Interviewer: The target is an SRPBCC domain-containing protein from Actinomycetota, with this sequence: MSHELRFERVFDAAPEEVFDALTHPDGLEEMYGLDEPGWIVQSGGEVRVGGLWRVAFGPSREELYRFVHKFGVIDRPRRIAYASKQTAPDGSSFETDVEITLEERDGKTLMTLVEKGFPSAGVRDLHEVGTPHAFDRVERFVRVRFSGERSGP

The starting minibinder is: MRLSREDRRRIVRRILRALERLRREDGYPDEEVPSLLGFVLPELPYEVAREIRRVLRRRRRRR

Here is the predicted structure of the unmutated complex.
């Protein structure tokens, strides 16, 4: 039994800028870097077709979650797809498939994310609550990396 | 990023509803819920994560 999440967001940036943020190792890490004392985030690997990017994160060394993304599609500036294996501290895990598409809309970018394979509706619902805030962090990264006259007041 | 008190409460409420679904519909026992919630903790503001942990501790106390 498989459950899926669909999320849309308009970024005030060009598709190339959003794409580059979503394929930059530091841009990916922004999703996992909770801004609190003691929070652990460590990431590394390769963001390329066939590559693995991984992150370990959590409130302490005894409570680390580990995600591994295996990229299948990196088609600038329109499409990114990867498998995401998500492992809890006790070793239990599940895997989802993520597809992100970017379309130009009136000088901005419409991002559509579809994530499939959640083990239950409740797990899918939890991810749905967090997703907007993860992309708030990505949007900040886009503004910093591509800031200047285009960013405006 | 600034998170208003109202927005924080809204996010907490949504998470609590998702946790109820895990218990009521998906059949996860209470001891497994923290592991499932942890997958999304890094995406949440710090104050939200702390409040959710406090709620979960109270529910364990009732047992």
């Amino acid at each position: 039994m498989s459950h899926e999440l669909r999320f849309e967001r308009v970024f005030d940036a060009a598709p190339e800028e959003v794409f580059d943020a979503l394929t930059h190792p530091d841009g990916l890490e922004e999703m996992y870097g909770l801004d609190e004392p003691g929070w652990i985030v460590q990431s590394g690997g390769e963001v390329r077709v066939g590559g693995l990017w991984r992150v370990a994160f959590g409130p302490s060394r005894e409570e680390l979650y580990r995600f591994v993304h295996k990229f299948g599609v990196i088609d600038r500036p329109r499409r990114i797809a990867y498998a995401s294996k998500q492992t809890a501290p006790d070793g239990s895990s599940f895997e989802t498939d993520v597809e992100i598409t970017l379309e130009e809309r009136d000088g901005k970018t419409l991002m559509t994310l579809v994530e499939k394979g959640f083990p239950s509706a409740g797990v899918r619902d939890l991810h749905e609550v967090g997703t907007p805030h993860a992309f708030d962090r990505v949007e900040r990264f886009v503004r910093v990396r591509f800031s200047g006259e285009r960013s405006g007041p | 990023m600034r998170l208003s008190r109202e927005d924080r409460r809204r996010i907490v409420r949504r998470i609590l509803r998702a946790l109820e679904r895990l218990r009521r519909e998906d059949g996860y026992p209470d001891e497994e819920v923290p592991s499932l919630l942890g997958f999304v903790l890094p995406e949440l503001p710090y104050e939200v994560a702390r409040e959710i942990r406090r709620v979960l501790r109270r529910r364990r106390r009732r047992r």

Designer: All structures and outcomes here are computed predictions, and none has been confirmed by experiment.

Interviewer: What happens on mutating the binder's phenylalanine 39 to lysine?

Designer: Predicted affinity is much lower. In the template, our best design so far, this helix 2 ring nestles among the target's Tyr65, Phe67, Gln86, Thr87, Ala88 and Phe94. The variant cannot be placed reliably, probably because a charged amine suits such an aromatic pocket poorly.

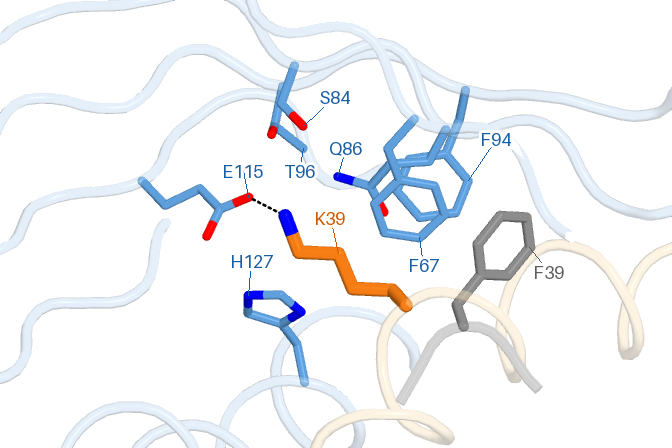
Phenylalanine 39 to lysine near the target's Phe67, Gln86 and Phe94, with the old side chain gray, the new one orange and target residues blue. Dashes in these pictures mark polar contacts in a single prediction; some don't hold up in repeat predictions, and the text doesn't count them.

Interviewer: And isoleucine 11 to asparagine, in helix 1?

Designer: That also lowers predicted affinity sharply. Ile11 rests against the target's His133, and with asparagine the binding mode becomes uncertain. A polar amide may be a poor substitute for hydrocarbon against that ring.

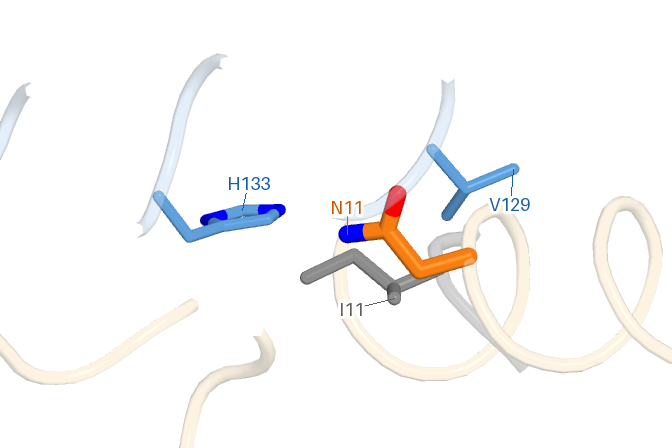
Isoleucine 11 to asparagine, with the target's Val129 and His133.

Interviewer: How about leucine 22 to phenylalanine with leucine 44 to glutamine?

Designer: The pair gives far lower predicted affinity. Leu22, in helix 1, lies against the target's Gly122 and Val123, while Leu44, in a loop, only grazes its Leu34, Gly130 and Arg137. No dependable complex emerges, so I can't tell whether the bulkier ring or the added polarity matters more.

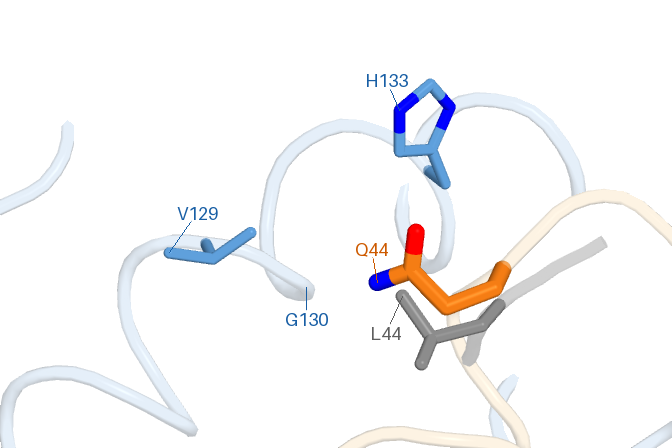
Leucine 44 to glutamine, with the target's Val129, Gly130 and His133.

Interviewer: Suppose helix 2 takes valine 40 to alanine and leucine 41 to alanine.

Designer: Predicted affinity ends up much lower, and the binder's position is unresolved. Val40 normally meets the target's Leu126 and His127, and Leu41 brushes its Leu34 and Trp39. Trimming both may remove nonpolar surface needed for the interface or for the binder's own fold.

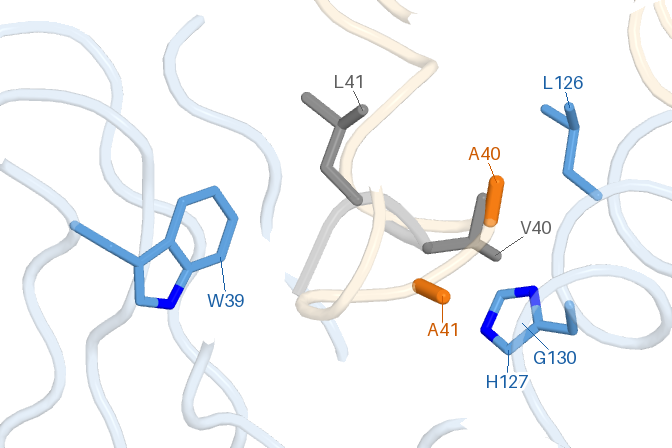
Valine 40 to alanine and leucine 41 to alanine, with the target's Trp39, Leu126 and His127.

Interviewer: What does phenylalanine 39 to methionine do?

Designer: Predicted affinity is lower, though less drastically than with lysine, and the placement is again doubtful. Methionine stays hydrophobic, but a flexible chain probably cannot replace a flat ring among the target's Tyr65, Phe67 and Phe94.

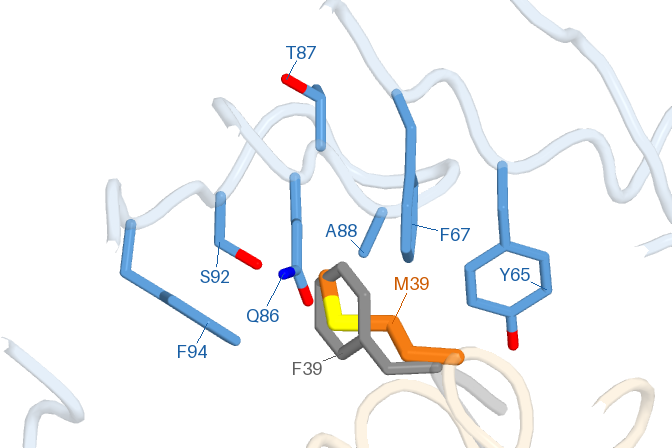
Phenylalanine 39 to methionine, with the target's Tyr65, Phe67 and Phe94.

Interviewer: Take aspartate 26 to glutamate, glutamate 43 to aspartate and tyrosine 46 to proline together.

Designer: This variant is far lower in predicted affinity. In the template, helix 1's Asp26 hydrogen-bonds to the target's Ser120 and Gly122 backbone. Helix 2's Glu43 touches the target's Gly130 and Ala134, and helix 3's Tyr46 leans on its Glu36. Without a trustworthy structure for the variant, I can't single out a cause.

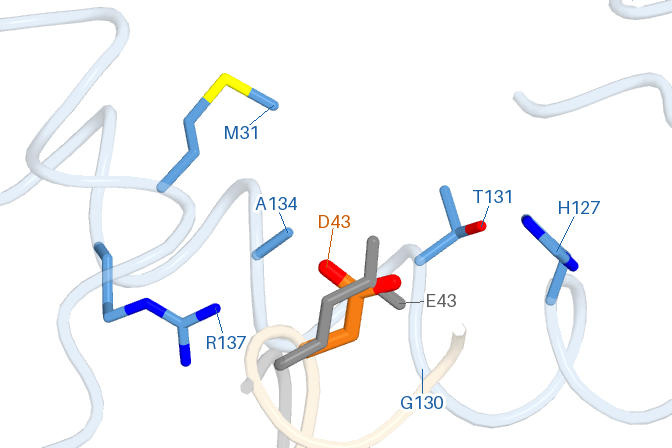
Glutamate 43 to aspartate, with the target's Gly130, Ala134 and Arg137.

Interviewer: What about isoleucine 11 to leucine, leucine 37 to serine and valine 40 to isoleucine?

Designer: Much lower predicted affinity follows, with no clear docking arrangement. Two mutations reshape hydrophobic side chains that meet the target, Ile11 at His133 and Val40 at Leu126 and His127. Leu37 only skims the target's Leu126, though a serine there might unsettle the binder's helix 2. Any of them could contribute.

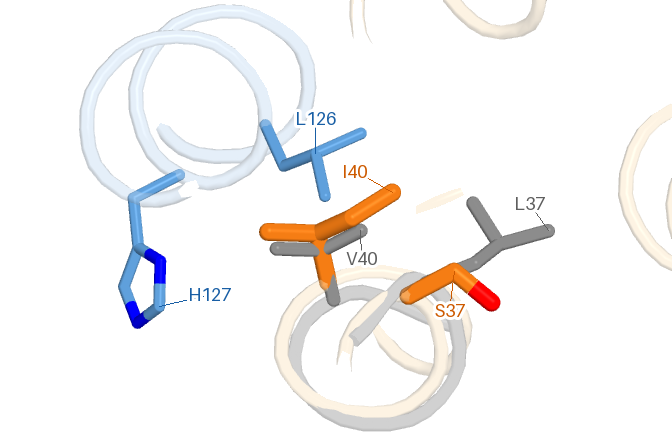
Valine 40 to isoleucine and leucine 37 to serine, with the target's Leu126 and His127.

Interviewer: And proline 42 to isoleucine by itself?

Designer: Predicted affinity is lower by a wide margin. Pro42, in helix 2, tucks against the target's Tyr32, Trp39 and Phe57. The variant's placement is unreliable, but I suspect a larger, branched side chain crowds those rings.

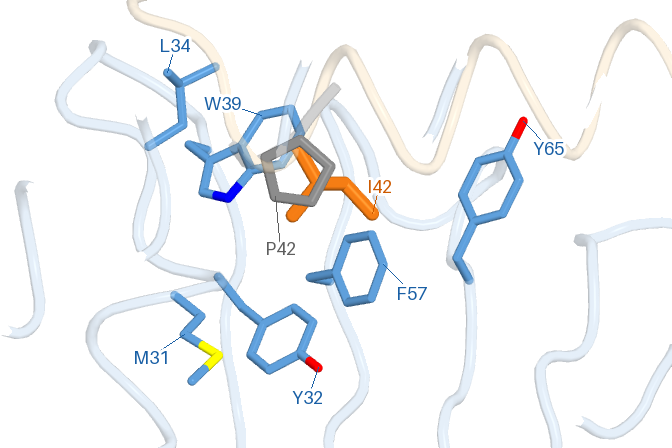
Proline 42 to isoleucine, with the variant laid onto the template's pose beside the target's Tyr32, Trp39 and Phe57.

Interviewer: How does glutamate 43 to phenylalanine fare?

Designer: Predicted affinity is higher, and this variant becomes the template. The ring keeps glutamate's contacts with the target's Gly130 and Ala134 and also reaches its Met31 and Tyr32. That largely nonpolar patch seems to prefer a broad hydrophobe to a carboxylate, and the shorter aspartate tried earlier would offer it no such surface.

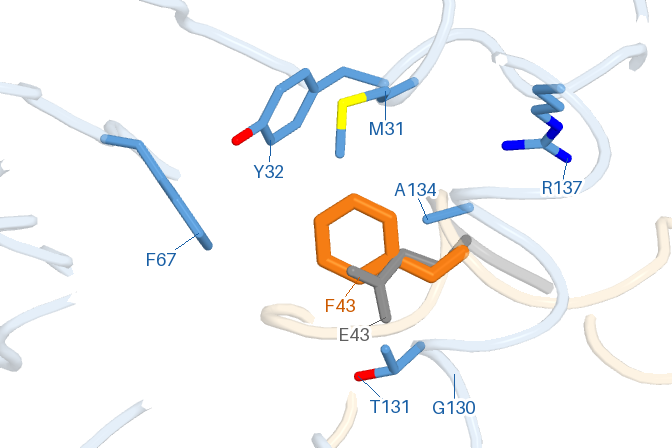
Glutamate 43 to phenylalanine, with the target's Met31, Tyr32, Gly130 and Ala134.

Interviewer: On that template, what comes of leucine 22 to methionine?

Designer: It yields lower predicted affinity, so leucine stays. Both side chains touch the target's Gly122, Val123 and Leu126. The binder's Ile15 even gains contact with the target's Leu126, and its Leu41 with the target's Trp39, so the contacts don't explain the loss.

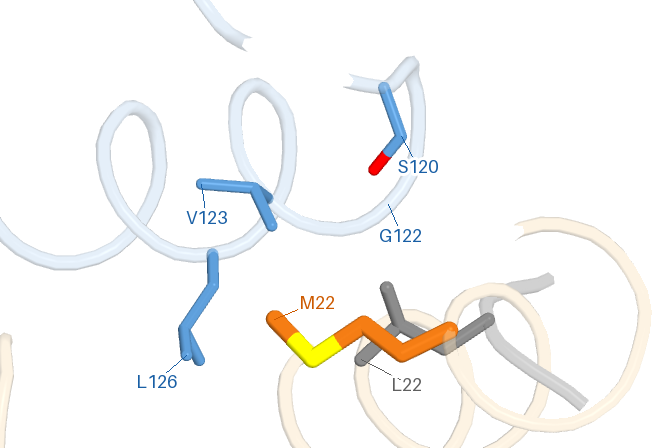
Leucine 22 to methionine, with the target's Gly122, Val123 and Leu126.

Interviewer: And aspartate 26 to glutamate alone?

Designer: Here predicted affinity is lower. Glutamate keeps the hydrogen bonds to the target's Ser120 and Gly122 and adds one to its Ala121 backbone, but fits less snugly against Ser120. The binder's Leu22 also loses the target's Val123 and Leu126, and its Tyr46 loses the target's Leu34. The longer side chain may shift the binder, costing more in packing than the extra bond returns.

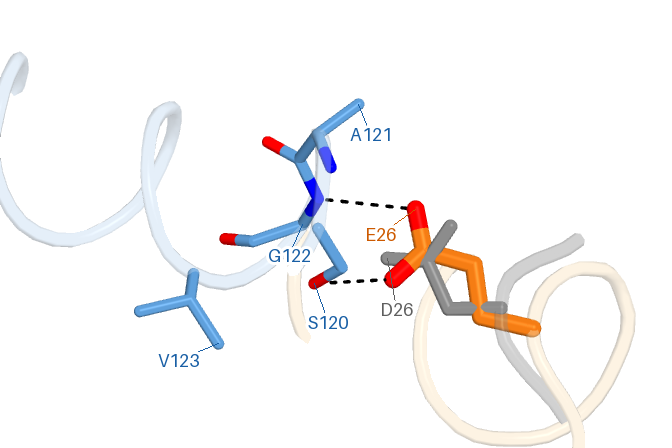
Aspartate 26 to glutamate, with the target's Ser120, Ala121 and Gly122.

Interviewer: In helix 3, what about tyrosine 46 to methionine with alanine 49 to valine?

Designer: Predicted affinity is much higher, and both mutations join the template. Tyr46 lies along the target's Leu34, Asp35 and Glu36, and methionine keeps Leu34 and Glu36. Position 49 meets the target's Leu34 before and after. The aliphatic pair may cover that leucine better, but neither mutation gains a partner and I can't divide the credit.

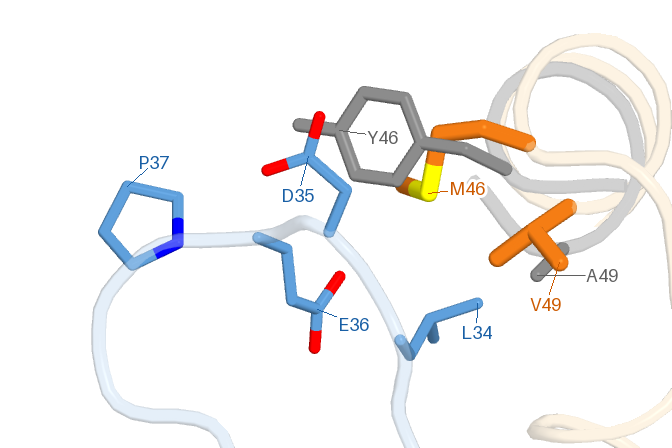
Tyrosine 46 to methionine and alanine 49 to valine, with the target's Leu34, Asp35 and Glu36.

Interviewer: Where does leucine 22 to arginine with leucine 36 to methionine lead?

Designer: To far lower predicted affinity and an ill-defined complex. Leu22 covers the target's Gly122, Val123 and Leu126, and Leu36, in helix 2, now only brushes the latter two. A long, charged arginine seems unsuited to that nonpolar surface, though the methionine may share the blame.

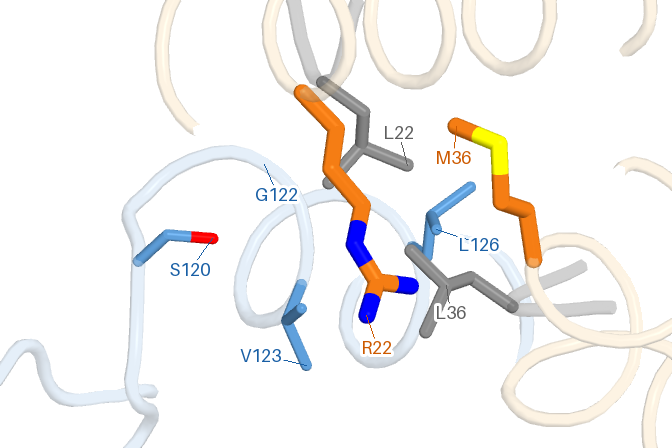
Leucine 22 to arginine and leucine 36 to methionine, with the target's Gly122, Val123 and Leu126.

Interviewer: Consider glycine 38 to leucine, leucine 41 to isoleucine and proline 42 to aspartate, all in helix 2.

Designer: Together they leave predicted affinity much lower. Gly38 just reaches the target's Phe57 and Tyr65, and Leu41 its Leu34 and Trp39. Pro42 sits against the target's aromatic cluster, its backbone now hydrogen-bonded to the target's Arg137. Added bulk at 38 or charge at 42 could disrupt that fit, but the variant's structure is too uncertain to say.

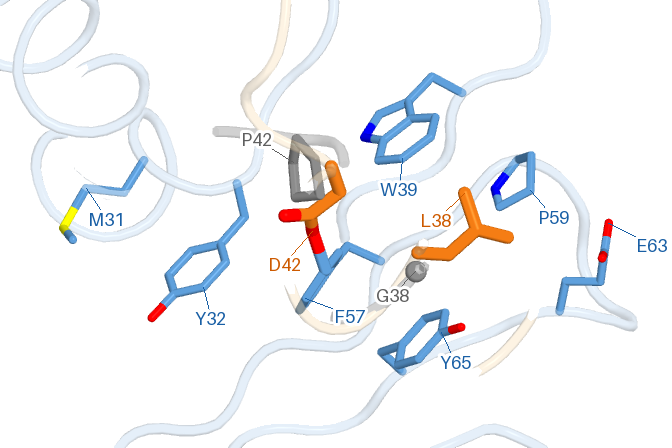
Proline 42 to aspartate and glycine 38 to leucine, with the target's Tyr32, Trp39, Phe57 and Tyr65.

Interviewer: What about isoleucine 11 to valine, proline 42 to alanine and methionine 46 to proline?

Designer: This variant has higher predicted affinity and becomes the template. Val11 only grazes the target's Val129 and His133, while the binder's Leu3 now meets that histidine. Ala42 preserves proline's contacts with the target's Tyr32, Trp39 and Phe57 and the backbone bond to its Arg137, consistent with a site that likes small side chains. Pro46 adds the target's Asp35 to Leu34 and Glu36, and proline is often tolerated near a helix's start.

Elsewhere, contact with the target's Leu126 passes from the binder's Leu22 to Ile15. The binder's Arg50 meets the target's Glu36, as Arg53 loses its salt bridge there. No single mutation can claim the gain, and Pro46 also appeared in an earlier, weaker combination.

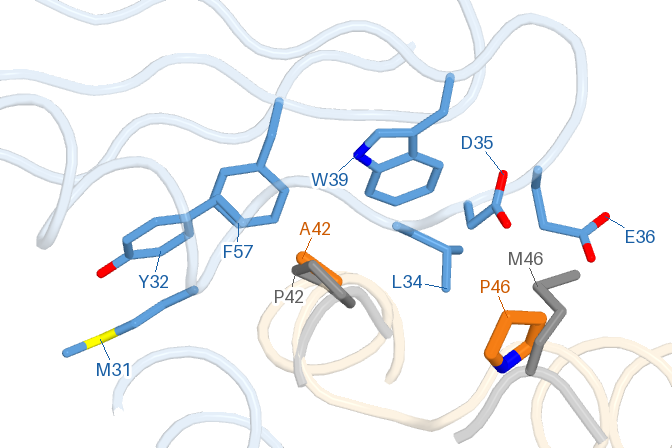
Proline 42 to alanine and methionine 46 to proline, with the target's Tyr32, Leu34, Glu36, Trp39 and Phe57.

Interviewer: How do arginine 14 to leucine, phenylalanine 39 to lysine and alanine 42 to glutamine fare together?

Designer: Predicted affinity is far lower, and the binder finds no convincing position. Arg14, in helix 1, normally lies against the target's Val129, while Phe39 and Ala42 face its aromatic residues. Lysine 39 alone was already very damaging and might suffice here, so we learn little about the other two.

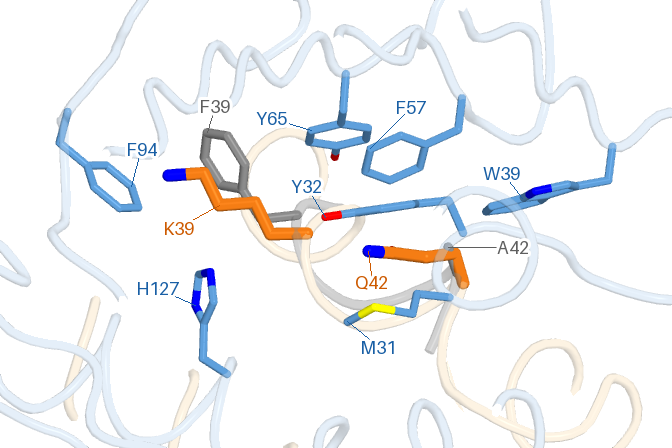
Phenylalanine 39 to lysine and alanine 42 to glutamine, with the target's Tyr32, Trp39, Tyr65 and Phe94.

Interviewer: And leucine 3 to asparagine, proline 34 to valine and leucine 44 to asparagine?

Designer: They bring much lower predicted affinity, with the docking left in doubt. Leu3, in the opening loop, touches the target's His133, and Pro34, in helix 2, skims its Tyr65. Leu44 bonds to the target's Arg137 through backbone atoms that asparagine also has. Losing the leucines' nonpolar surface or the proline's rigidity may matter instead.

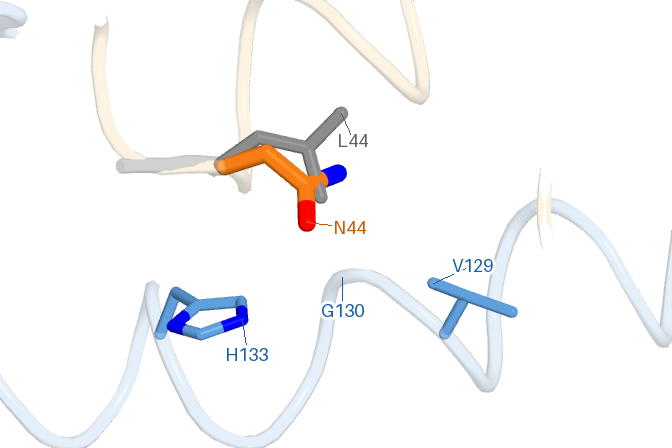
Leucine 44 to asparagine, with the target's Val129, Gly130 and His133.

Interviewer: What happens with leucine 22 to tryptophan, phenylalanine 39 to glutamine and leucine 41 to arginine?

Designer: Predicted affinity is substantially lower, and no reliable complex forms. Tryptophan may be too large where Leu22 meets the target's Gly122 and Val123. Glutamine takes the ring out of the Phe39 pocket, and arginine adds charge where Leu41 brushes the target's Leu34 and Trp39. Their effects can't be separated.

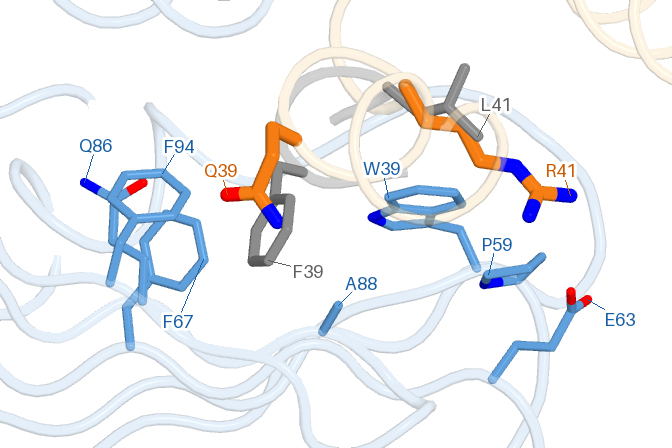
Phenylalanine 39 to glutamine and leucine 41 to arginine, with the target's Trp39, Phe67, Gln86 and Phe94.

Interviewer: Which design comes out best overall?

Designer: The one carrying isoleucine 11 to valine, proline 42 to alanine, glutamate 43 to phenylalanine, tyrosine 46 to proline and alanine 49 to valine. Its predicted affinity is much higher than the starting design's, and its interface is modelled with confidence.

Its sequence is: MRLSREDRRRVVRRILRALERLRREDGYPDEEVPSLLGFVLAFLPPEVVREIRRVLRRRRRRR

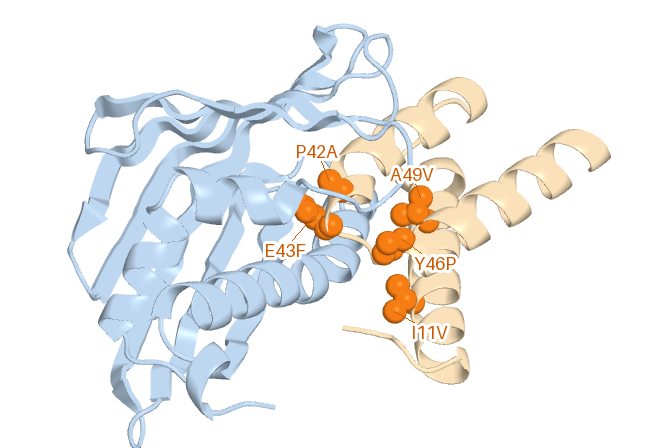
The whole final complex, with the target pale blue, the binder pale orange and side chains that differ from the start as orange spheres.

Interviewer: So what does this target want from a binder?

Designer: In helix 2, the predictions favor Phe39 in the pocket lined by the target's Tyr65, Phe67 and Phe94, and Phe43 against its Met31, Tyr32, Gly130 and Ala134. Between them, they favor a small residue at 42, alanine or proline, facing the target's Tyr32, Trp39 and Phe57. Val40 stays against the target's Leu126 and His127, though it is never varied alone.

In helix 1, they favor leucine at 22 over the target's Gly122 and Val123, the short aspartate at 26 bonding to its Ser120 and Gly122, and a nonpolar residue at 11. The binder's Ile15, Ala18 and Leu19 cover the target's Leu126, and its Arg21 pairs with the target's Asp125, but these go untested. In helix 3, the favored combinations put proline or methionine at 46 and valine at 49 against the target's Leu34.

The predictions argue against losing the ring at 39, adding bulk at 42, making 11 polar or lengthening 26. Even the mild change to methionine at 22 is disfavored, so a side chain's shape seems to matter here along with its chemistry.